# Fitting a minibinder to a NifU domain protein

The surface covered by this binder is made mostly of β-strands and their connecting loops, with a patch of leucine, methionine and tyrosine side chains among polar and charged ones. It belongs to the target, a NIF system FeS cluster assembly NifU N-terminal domain-containing protein from Trichococcus.

Target sequence: MEKKDLELILANFGPKKEFIGDGYFRIRDKGNEHYEIAYLVSACCGTTNYFPQIAVHVEGDKVVPDSVLDLVSNPAKMLSYSPETSAVMEQELDKLCEKFLAVKNLKAGSTGTPD

Starting minibinder, 64 residues: SLPFSMPMLFGLLNNPDKGQEFLKKYSRDEIISMMKKEGYEEDEAKQIYDKFVEVVERLLAQQQ

A model of the two together, with the target as the first chain:
């Protein structure tokens, strides 16, 4: 995931979850170039579950996943970034990024295209 | 002594003895409070905590 995609997400989504289609979309700025990107789905009894929430930080022009929380899949995922988990976590982050951009018809990986 | 975060919490699962030490050092209410300071609602924090404990206990049982 590139920093330019994160900037598009920050410009079009906010810290208060937004219902679009089948679920909720949220991004929180944690400070110090750290963010939490979340897709949430309705669960039993009016609750929501992470599917997933990914904590990230920015390194140069890249976005690096720090943790993956998925409480909907079976088995659930509680991952931290390591050499063993990096490929899976980066794949999960890329999928989540594509989901955010697609739901508002934004372009992934493109240079600075305005809405 | 470590700053609390989800990456830190989930990192404890790489060595379940460290997860167990964390759960001995801090009570359930203290860990839920740490999550609430990070912006989680109480029901979300309880859900994450309960799953984390379940995973730690499962991994410890597998070490036997």
């Amino acid at each position: 995931m590139e920093k330019k995609d994160l900037e598009l997400i920050l410009a079009n989504f906010g810290p208060k979850k937004e219902f679009i289609g089948d679920g909720y979309f949220r991004i929180r700025d944690k400070g110090n170039e750290h963010y939490e990107i979340a897709y949430l789905v309705s669960a039993c009894c009016g609750t929501t579950n992470y599917f997933p929430q990914i904590a990230v930080h920015v390194e140069g022009d890249k976005v690096v996943p720090d943790s993956v929380l998925d409480l909907v899949s079976n088995p659930a995922k509680m991952l931290s970034y390591s050499p063993e988990t990096s490929a899976v976590m980066e794949q999960e982050l890329d999928k989540l990024c594509e989901k955010f951009l697609a739901v508002k018809n934004l372009k992934a990986g493109s240079t600075g295209t305005p809405d | 002594s470590l700053p609390f975060s989800m990456p830190m919490l989930f990192g404890l699962l790489n060595n379940p003895d460290k997860g167990q030490e964390f759960l001995k050092k801090y009570s359930r209410d203290e860990i839920i409070s740490m999550m609430k300071k990070e912006g989680y609602e109480e029901d979300e924090a309880k859900q994450i905590y309960d799953k984390f404990v379940e995973v730690v206990e499962r991994l410890l049982a597998q070490q036997q």

All structures and binding outcomes here are computed predictions, and none comes from an experiment.

The binder meets the target mainly through helices 1 and 4, along with the end of helix 3 and the following loop. Every mutation is in the binder, and each mutant is compared with the parent, meaning the best design so far.

## 1. P7E, F10Q and I48N

What consequence do P7E, F10Q and I48N together have for binding?

Predicted binding becomes much weaker, and the parent stays. In the parent, P7 rests against target A55, D66 and S67, F10 against target S67, L69, M78 and L79, and I48 against target Y50 and L69. The mutant has no reliable placement. Polar replacements probably suit this largely nonpolar patch poorly, though their effects cannot be separated.

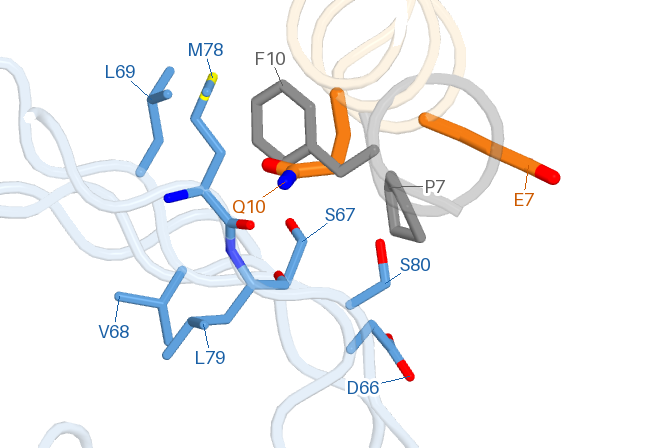
Binder F10Q and P7E, with old side chains gray and new ones orange, beside target D66, S67, V68, L69, M78, L79 and S80 in blue. Only one of the repeated predictions is pictured each time, with dashes for its possible hydrogen bonds; a bond that most other predictions lack is treated as absent in the text.

## 2. K51R

The K51R mutant binds better than the parent: agree or disagree?

Disagree; it is predicted to be about equal and is not kept. On helix 4, K51 lies against target A76 and M78, whereas arginine lies against target L71. One long, positive side chain seems to replace another by trading contacts of similar value.

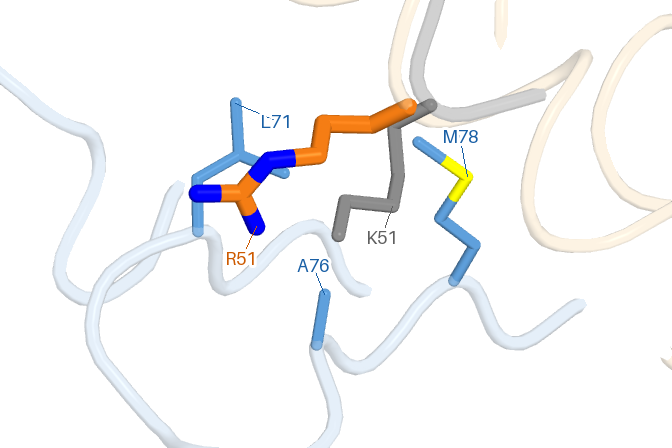
Binder K51R with target L71, A76 and M78.

## 3. L13V

Is binding preserved, improved or reduced following L13V?

It is predicted to be reduced, so leucine stays. L13 reaches from helix 1 to target M78, and the mutant cannot be placed with confidence. Valine is shorter and less favorable in a helix, and either property could explain the loss.

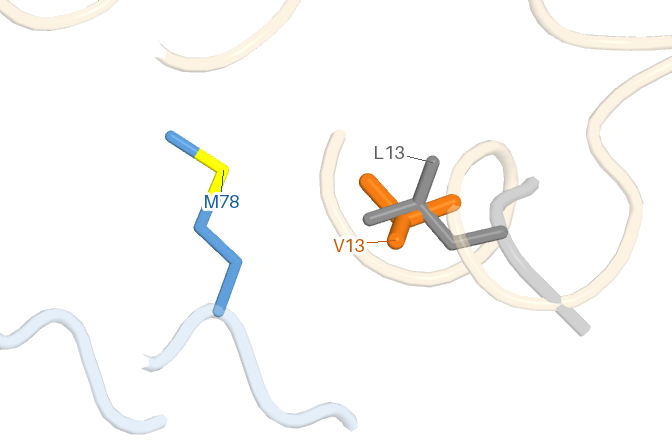
Binder L13V with target M78.

## 4. F52M

What does F52M do to binding?

Modelled binding weakens, and the mutation is dropped. F52, on helix 4, only grazes target M78, yet with methionine the binding arrangement becomes uncertain. So light a contact explains little; the rigid ring may help support the binder's own fold.

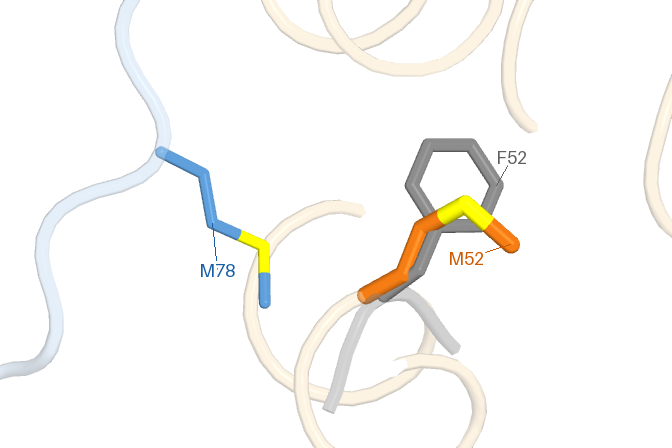
Binder F52M with target M78.

## 5. F10W, G11Q and F52I

Combining F10W, G11Q and F52I makes a better binder: agree or disagree?

Disagree; predicted binding is far worse, and the parent stands. F10 normally nestles among target S67, L69, M78 and L79, while G11 skims target S80 and F52 skims target M78. No convincing complex emerges for the mutant. Larger residues on helix 1 may crowd the target, and position 52 loses its ring, but no single cause is isolated.

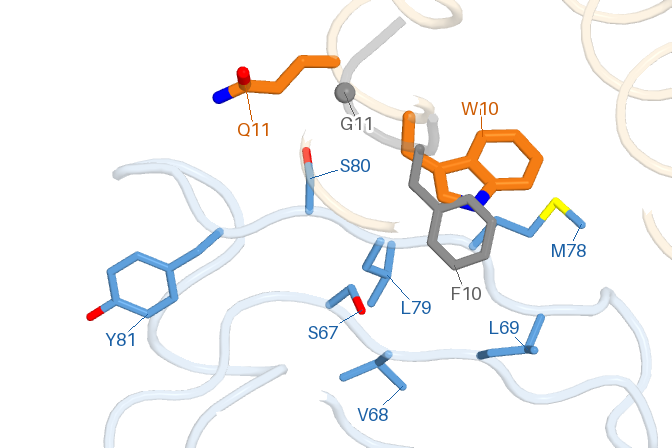
Binder F10W and G11Q, overlaid on the parent's pose, with target S67, V68, L69, M78, L79, S80 and Y81.

## 6. I48Y

Does I48Y preserve, improve or reduce binding?

It greatly reduces predicted binding and is discarded. I48, on helix 4, fits against target Y50 and L69, while the tyrosine mutant has no dependable fit. A long ring with a polar tip is probably too much for a space that suits isoleucine.

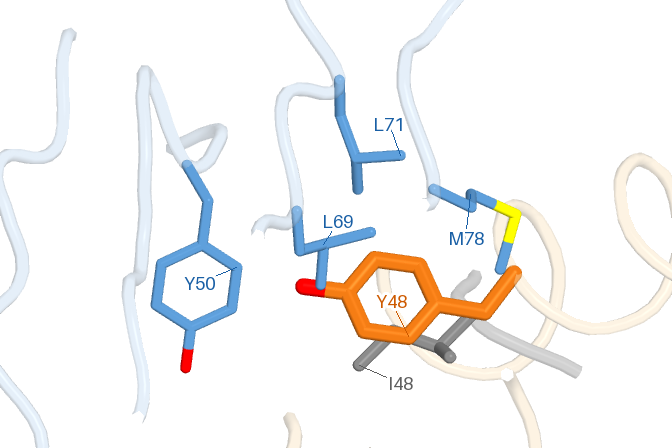
Binder I48Y with target Y50, L69, L71 and M78.

## 7. I48A, K51R and F52M

How does binding respond to I48A, K51R and F52M together?

It is computed to be much weaker, so none is kept. In the parent these positions lie along target Y50, L69, A76 and M78; the mutant's contacts are uncertain. Alone, K51R is about neutral and F52M plainly harmful. The larger loss here suggests that alanine is too small to replace I48, although the mutations may interact.

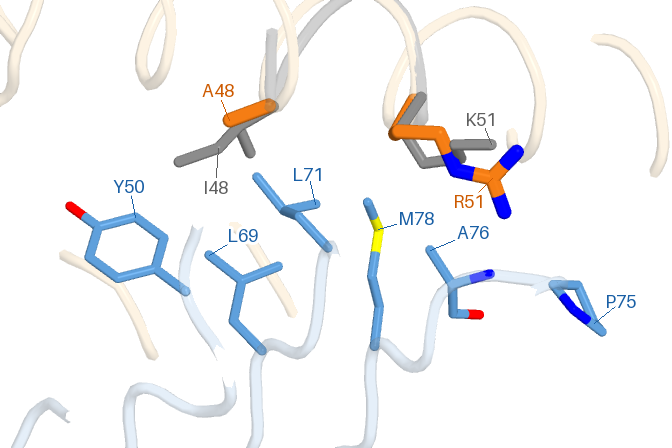
Binder K51R and I48A with target Y50, L69, L71, P75, A76 and M78.

## 8. M6F, G11N and E44W

The mutant carrying M6F, G11N and E44W outdoes the parent: agree or disagree?

Disagree; it is expected to bind far worse and is set aside. M6 and G11 only brush target S67 and S80, respectively, but E44 forms a hydrogen bond with target Y50. The mutant finds no clear position. Tryptophan cannot accept that bond as glutamate does, though added bulk at any of these sites could also matter.

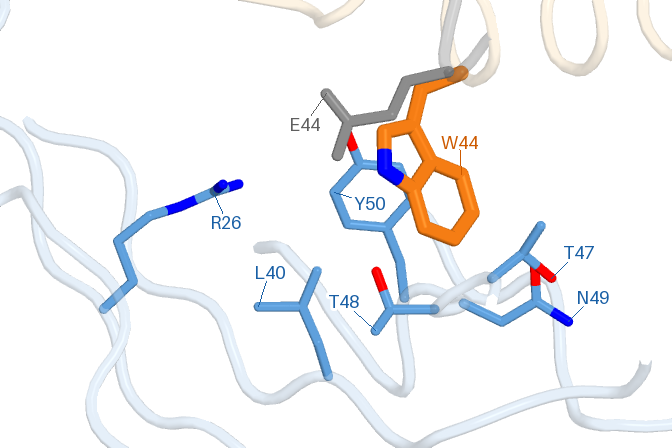
Binder E44W, overlaid on the parent's pose, with target R26, L40, T47, T48, N49 and Y50.

## 9. F52A

Is binding preserved, improved or reduced after F52A?

The prediction is reduced binding, so the parent remains. Alanine removes the ring that lightly touches target M78, and the complex is no longer confidently modelled. Since flexible methionine also falls short, this position appears to favor an aromatic ring.

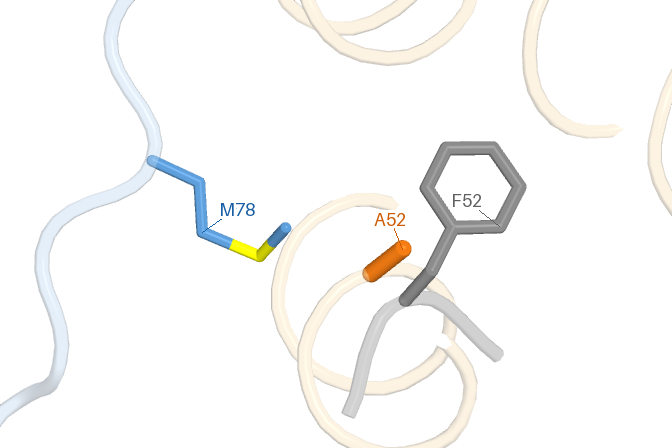
Binder F52A with target M78.

## 10. F52Y

What consequence does F52Y have for binding?

Predicted binding becomes stronger, and this mutant is the new parent. Where phenylalanine only grazes target M78, tyrosine settles against it. Aromatic rings pair well with methionine's polarizable sulfur, so the fuller contact plausibly explains the gain. The added hydroxyl shows no hydrogen bond to the target.

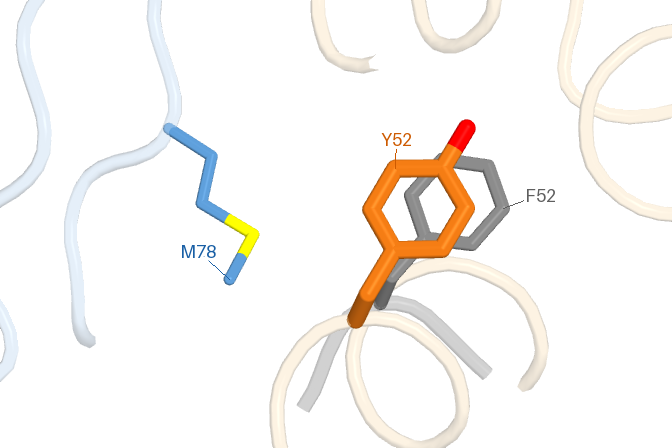
Binder F52Y with target M78.

## 11. N14I, Y40W and Q47H

Adding N14I, Y40W and Q47H strengthens binding: agree or disagree?

Disagree; modelled binding is far worse, and none carries forward. N14 has no lasting target contact. Y40, in the loop, forms hydrogen bonds with target E36 and Q53 and leans on target Y50 and Q53. Q47 hydrogen-bonds to target N49 and touches target L71. The mutant cannot be reliably positioned. Losing the Y40 hydroxyl is a plausible cause, but is not tested alone.

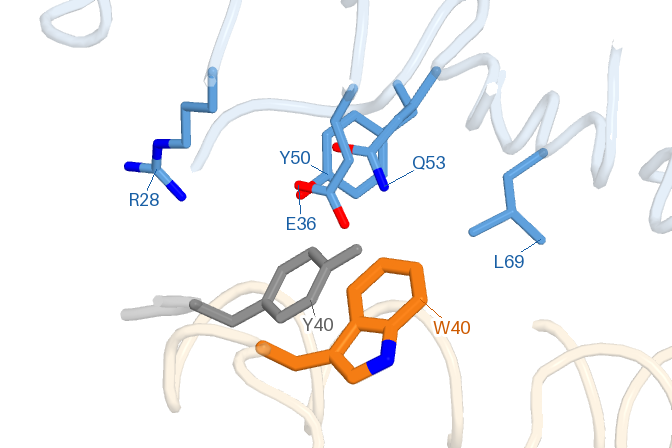
Binder Y40W with target R28, E36, Y50, Q53 and L69.

## 12. R58E

Does R58E leave binding preserved, improved or reduced?

Predicted binding is roughly preserved, and the parent keeps arginine. R58, late in helix 4, just reaches target P75 and A76, while glutamate makes no steady contact. Tolerance of a reversed charge suggests that this position contributes little in this parent.

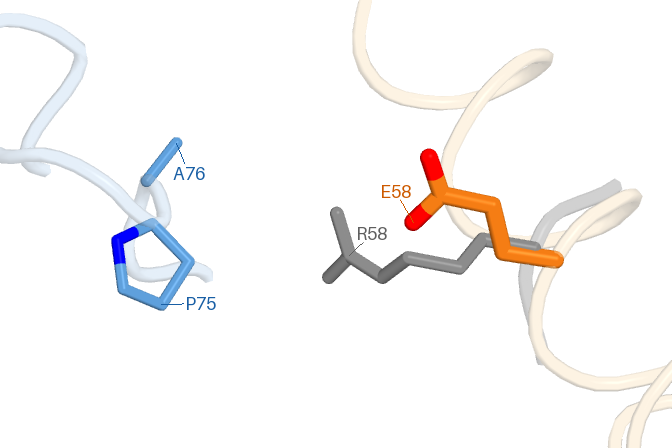
Binder R58E with target P75 and A76.

## 13. P7K

What effect does P7K have on this parent's binding?

Computed binding becomes weaker, so proline stays. P7 sits against target A55, D66 and S67. Lysine could in principle pair with the aspartate, but the mutant yields no trustworthy arrangement. In this parent, proline's compact fit may be worth more than a positive charge.

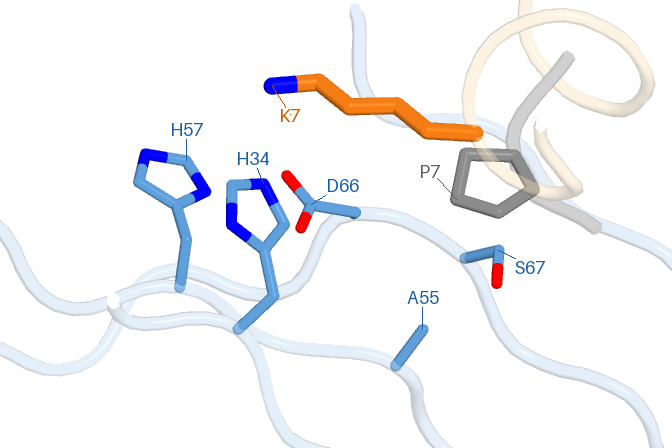
Binder P7K with target H34, A55, H57, D66 and S67.

## 14. Q47N

The Q47N mutant is a better binder than the parent: agree or disagree?

Disagree; the two are predicted to be about equal, and the parent is retained. The shorter amide keeps the hydrogen bond to target N49 but gives up glutamine's contact with target L71. Binder K51 also loses its contacts with target A76 and M78. These losses apparently cost little.

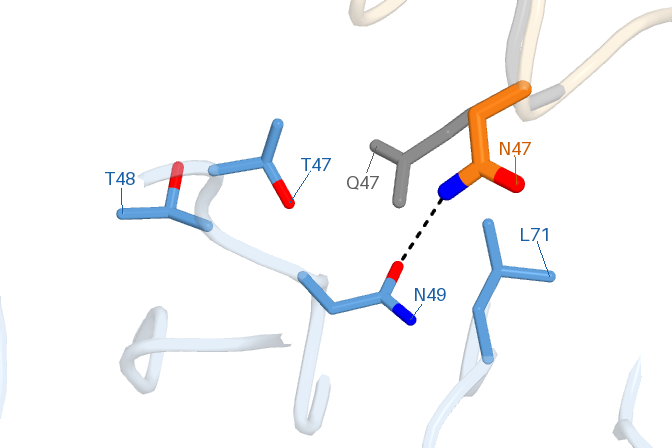
Binder Q47N with target T47, T48, N49 and L71.

## 15. G11S, Q47N and V55I

Is binding preserved, improved or reduced following G11S, Q47N and V55I?

It is predicted to improve, and all three enter the parent. I55 presses against target M78, which valine hardly reaches, while binder K51 leaves that methionine. S11, like glycine, only skims target S80. N47 keeps just faint contact with target N49 and L71, without glutamine's hydrogen bond. Isoleucine's extra carbon is an appealing explanation, but no mutant isolates it.

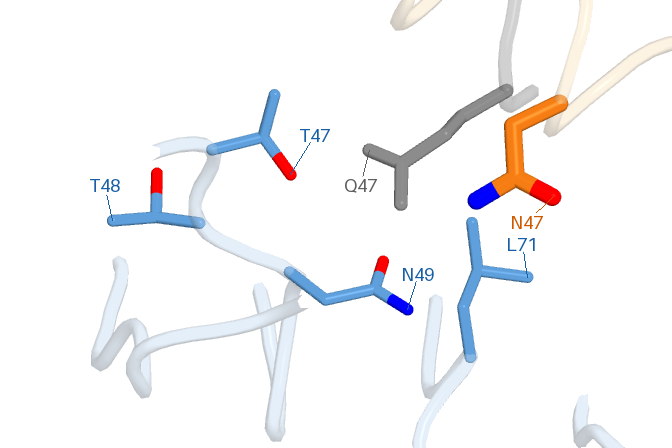
Binder Q47N with target T47, T48, N49 and L71.

## 16. P7K

What consequence does P7K have in the parent that now carries S11, N47 and I55?

Predicted binding becomes stronger, and K7 is carried forward. Proline here touches target D66 and S67, but no longer target A55. Lysine lies along target D66, forms a salt bridge with it, and adds a backbone hydrogen bond with target S80. The same mutation is unfavorable in mutant 13, so the intervening changes may seat helix 1 in a way that lets lysine reach these partners.

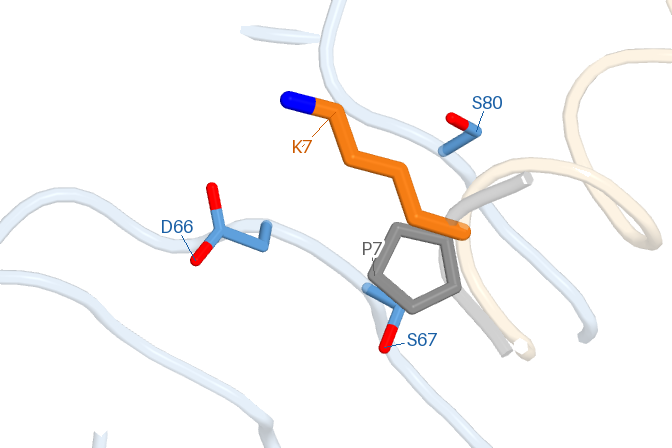
Binder P7K with target D66, S67 and S80.

## 17. M35I, E38L and K46R

Together, M35I, E38L and K46R give a better binder: agree or disagree?

Agree; it is predicted to bind far better and becomes the parent. Positions 35 and 46 have no steady target contact before or after. E38 has a backbone hydrogen bond with target K30, which leucine merely brushes. Elsewhere, binder E44 gains close contact with target Y50. These contacts do not explain so large a gain; better packing within the binder is one possibility.

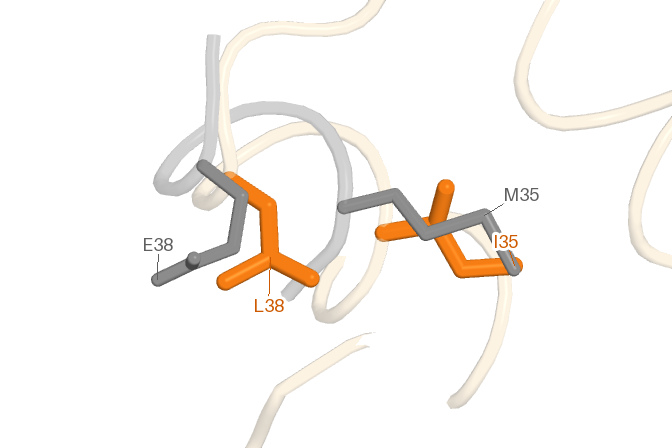
Binder E38L and M35I, with no target residue near enough to draw.

## 18. F10D, D43R and E44K

Do F10D, D43R and E44K preserve, improve or reduce binding?

They sharply reduce predicted binding, and the parent stays. F10 covers target S67, L69, M78, L79 and S80, D43 grazes target T47, and E44 both rests against and hydrogen-bonds to target Y50. The mutant has no credible placement. Burying aspartate in a nonpolar patch and losing the acceptor at position 44 could both contribute.

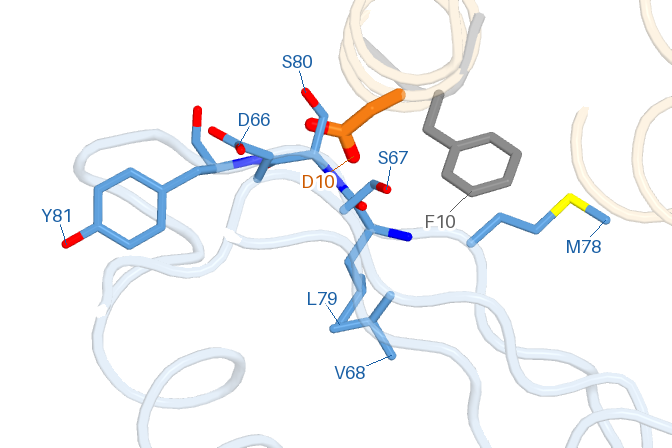
Binder F10D, overlaid on the parent's pose, with target D66, S67, V68, M78, L79, S80 and Y81.

## What this target wants from a binder

The best design is mutant 17, which carries P7K, G11S, M35I, E38L, K46R, Q47N, F52Y and V55I. It is predicted to bind far better than the starting design, with a confidently modelled interface.

Final sequence: SLPFSMKMLFSLLNNPDKGQEFLKKYSRDEIISMIKKLGYEEDEARNIYDKYVEIVERLLAQQQ

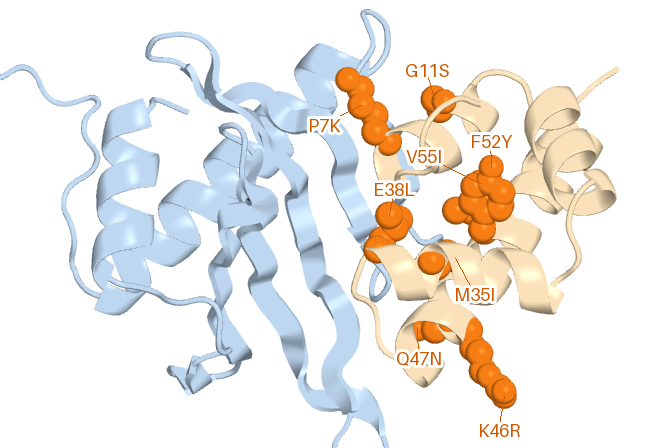
The whole final complex, with the target pale blue, the binder pale orange, and side chains that differ from the start as orange spheres.

The predictions favor close-fitting nonpolar cover for target L69, L71 and M78. Binder F10 supplies it from helix 1. From helix 4, I48 meets target L69 and L71, aromatic Y52 meets target M78, and I55 meets target A76 and M78. Leucine is preferred to valine at binder position 13.

Around this patch, the favored design offers polar partners. Binder Y40 hydrogen-bonds to target Q53 and rests against target Y50, E44 bonds to target Y50, and N47 bonds to target N49. Binder K7 pairs with target D66, a benefit seen only after G11S, Q47N and V55I. The long side chains of binder K51 and R58 reach the target loop bearing L71, P75 and A76, and each tolerates the single substitution tried. The predictions also favor I35, L38 and R46 as a group, although they scarcely meet the target.

The predictions argue against tyrosine at binder position 48 and against removing the ring at 52. With less certainty, because the mutations come in combinations, they also disfavor polar, charged or oversized residues at 10, small or polar ones at 48, and replacements that remove the hydroxyl of Y40 or the carboxylate of E44.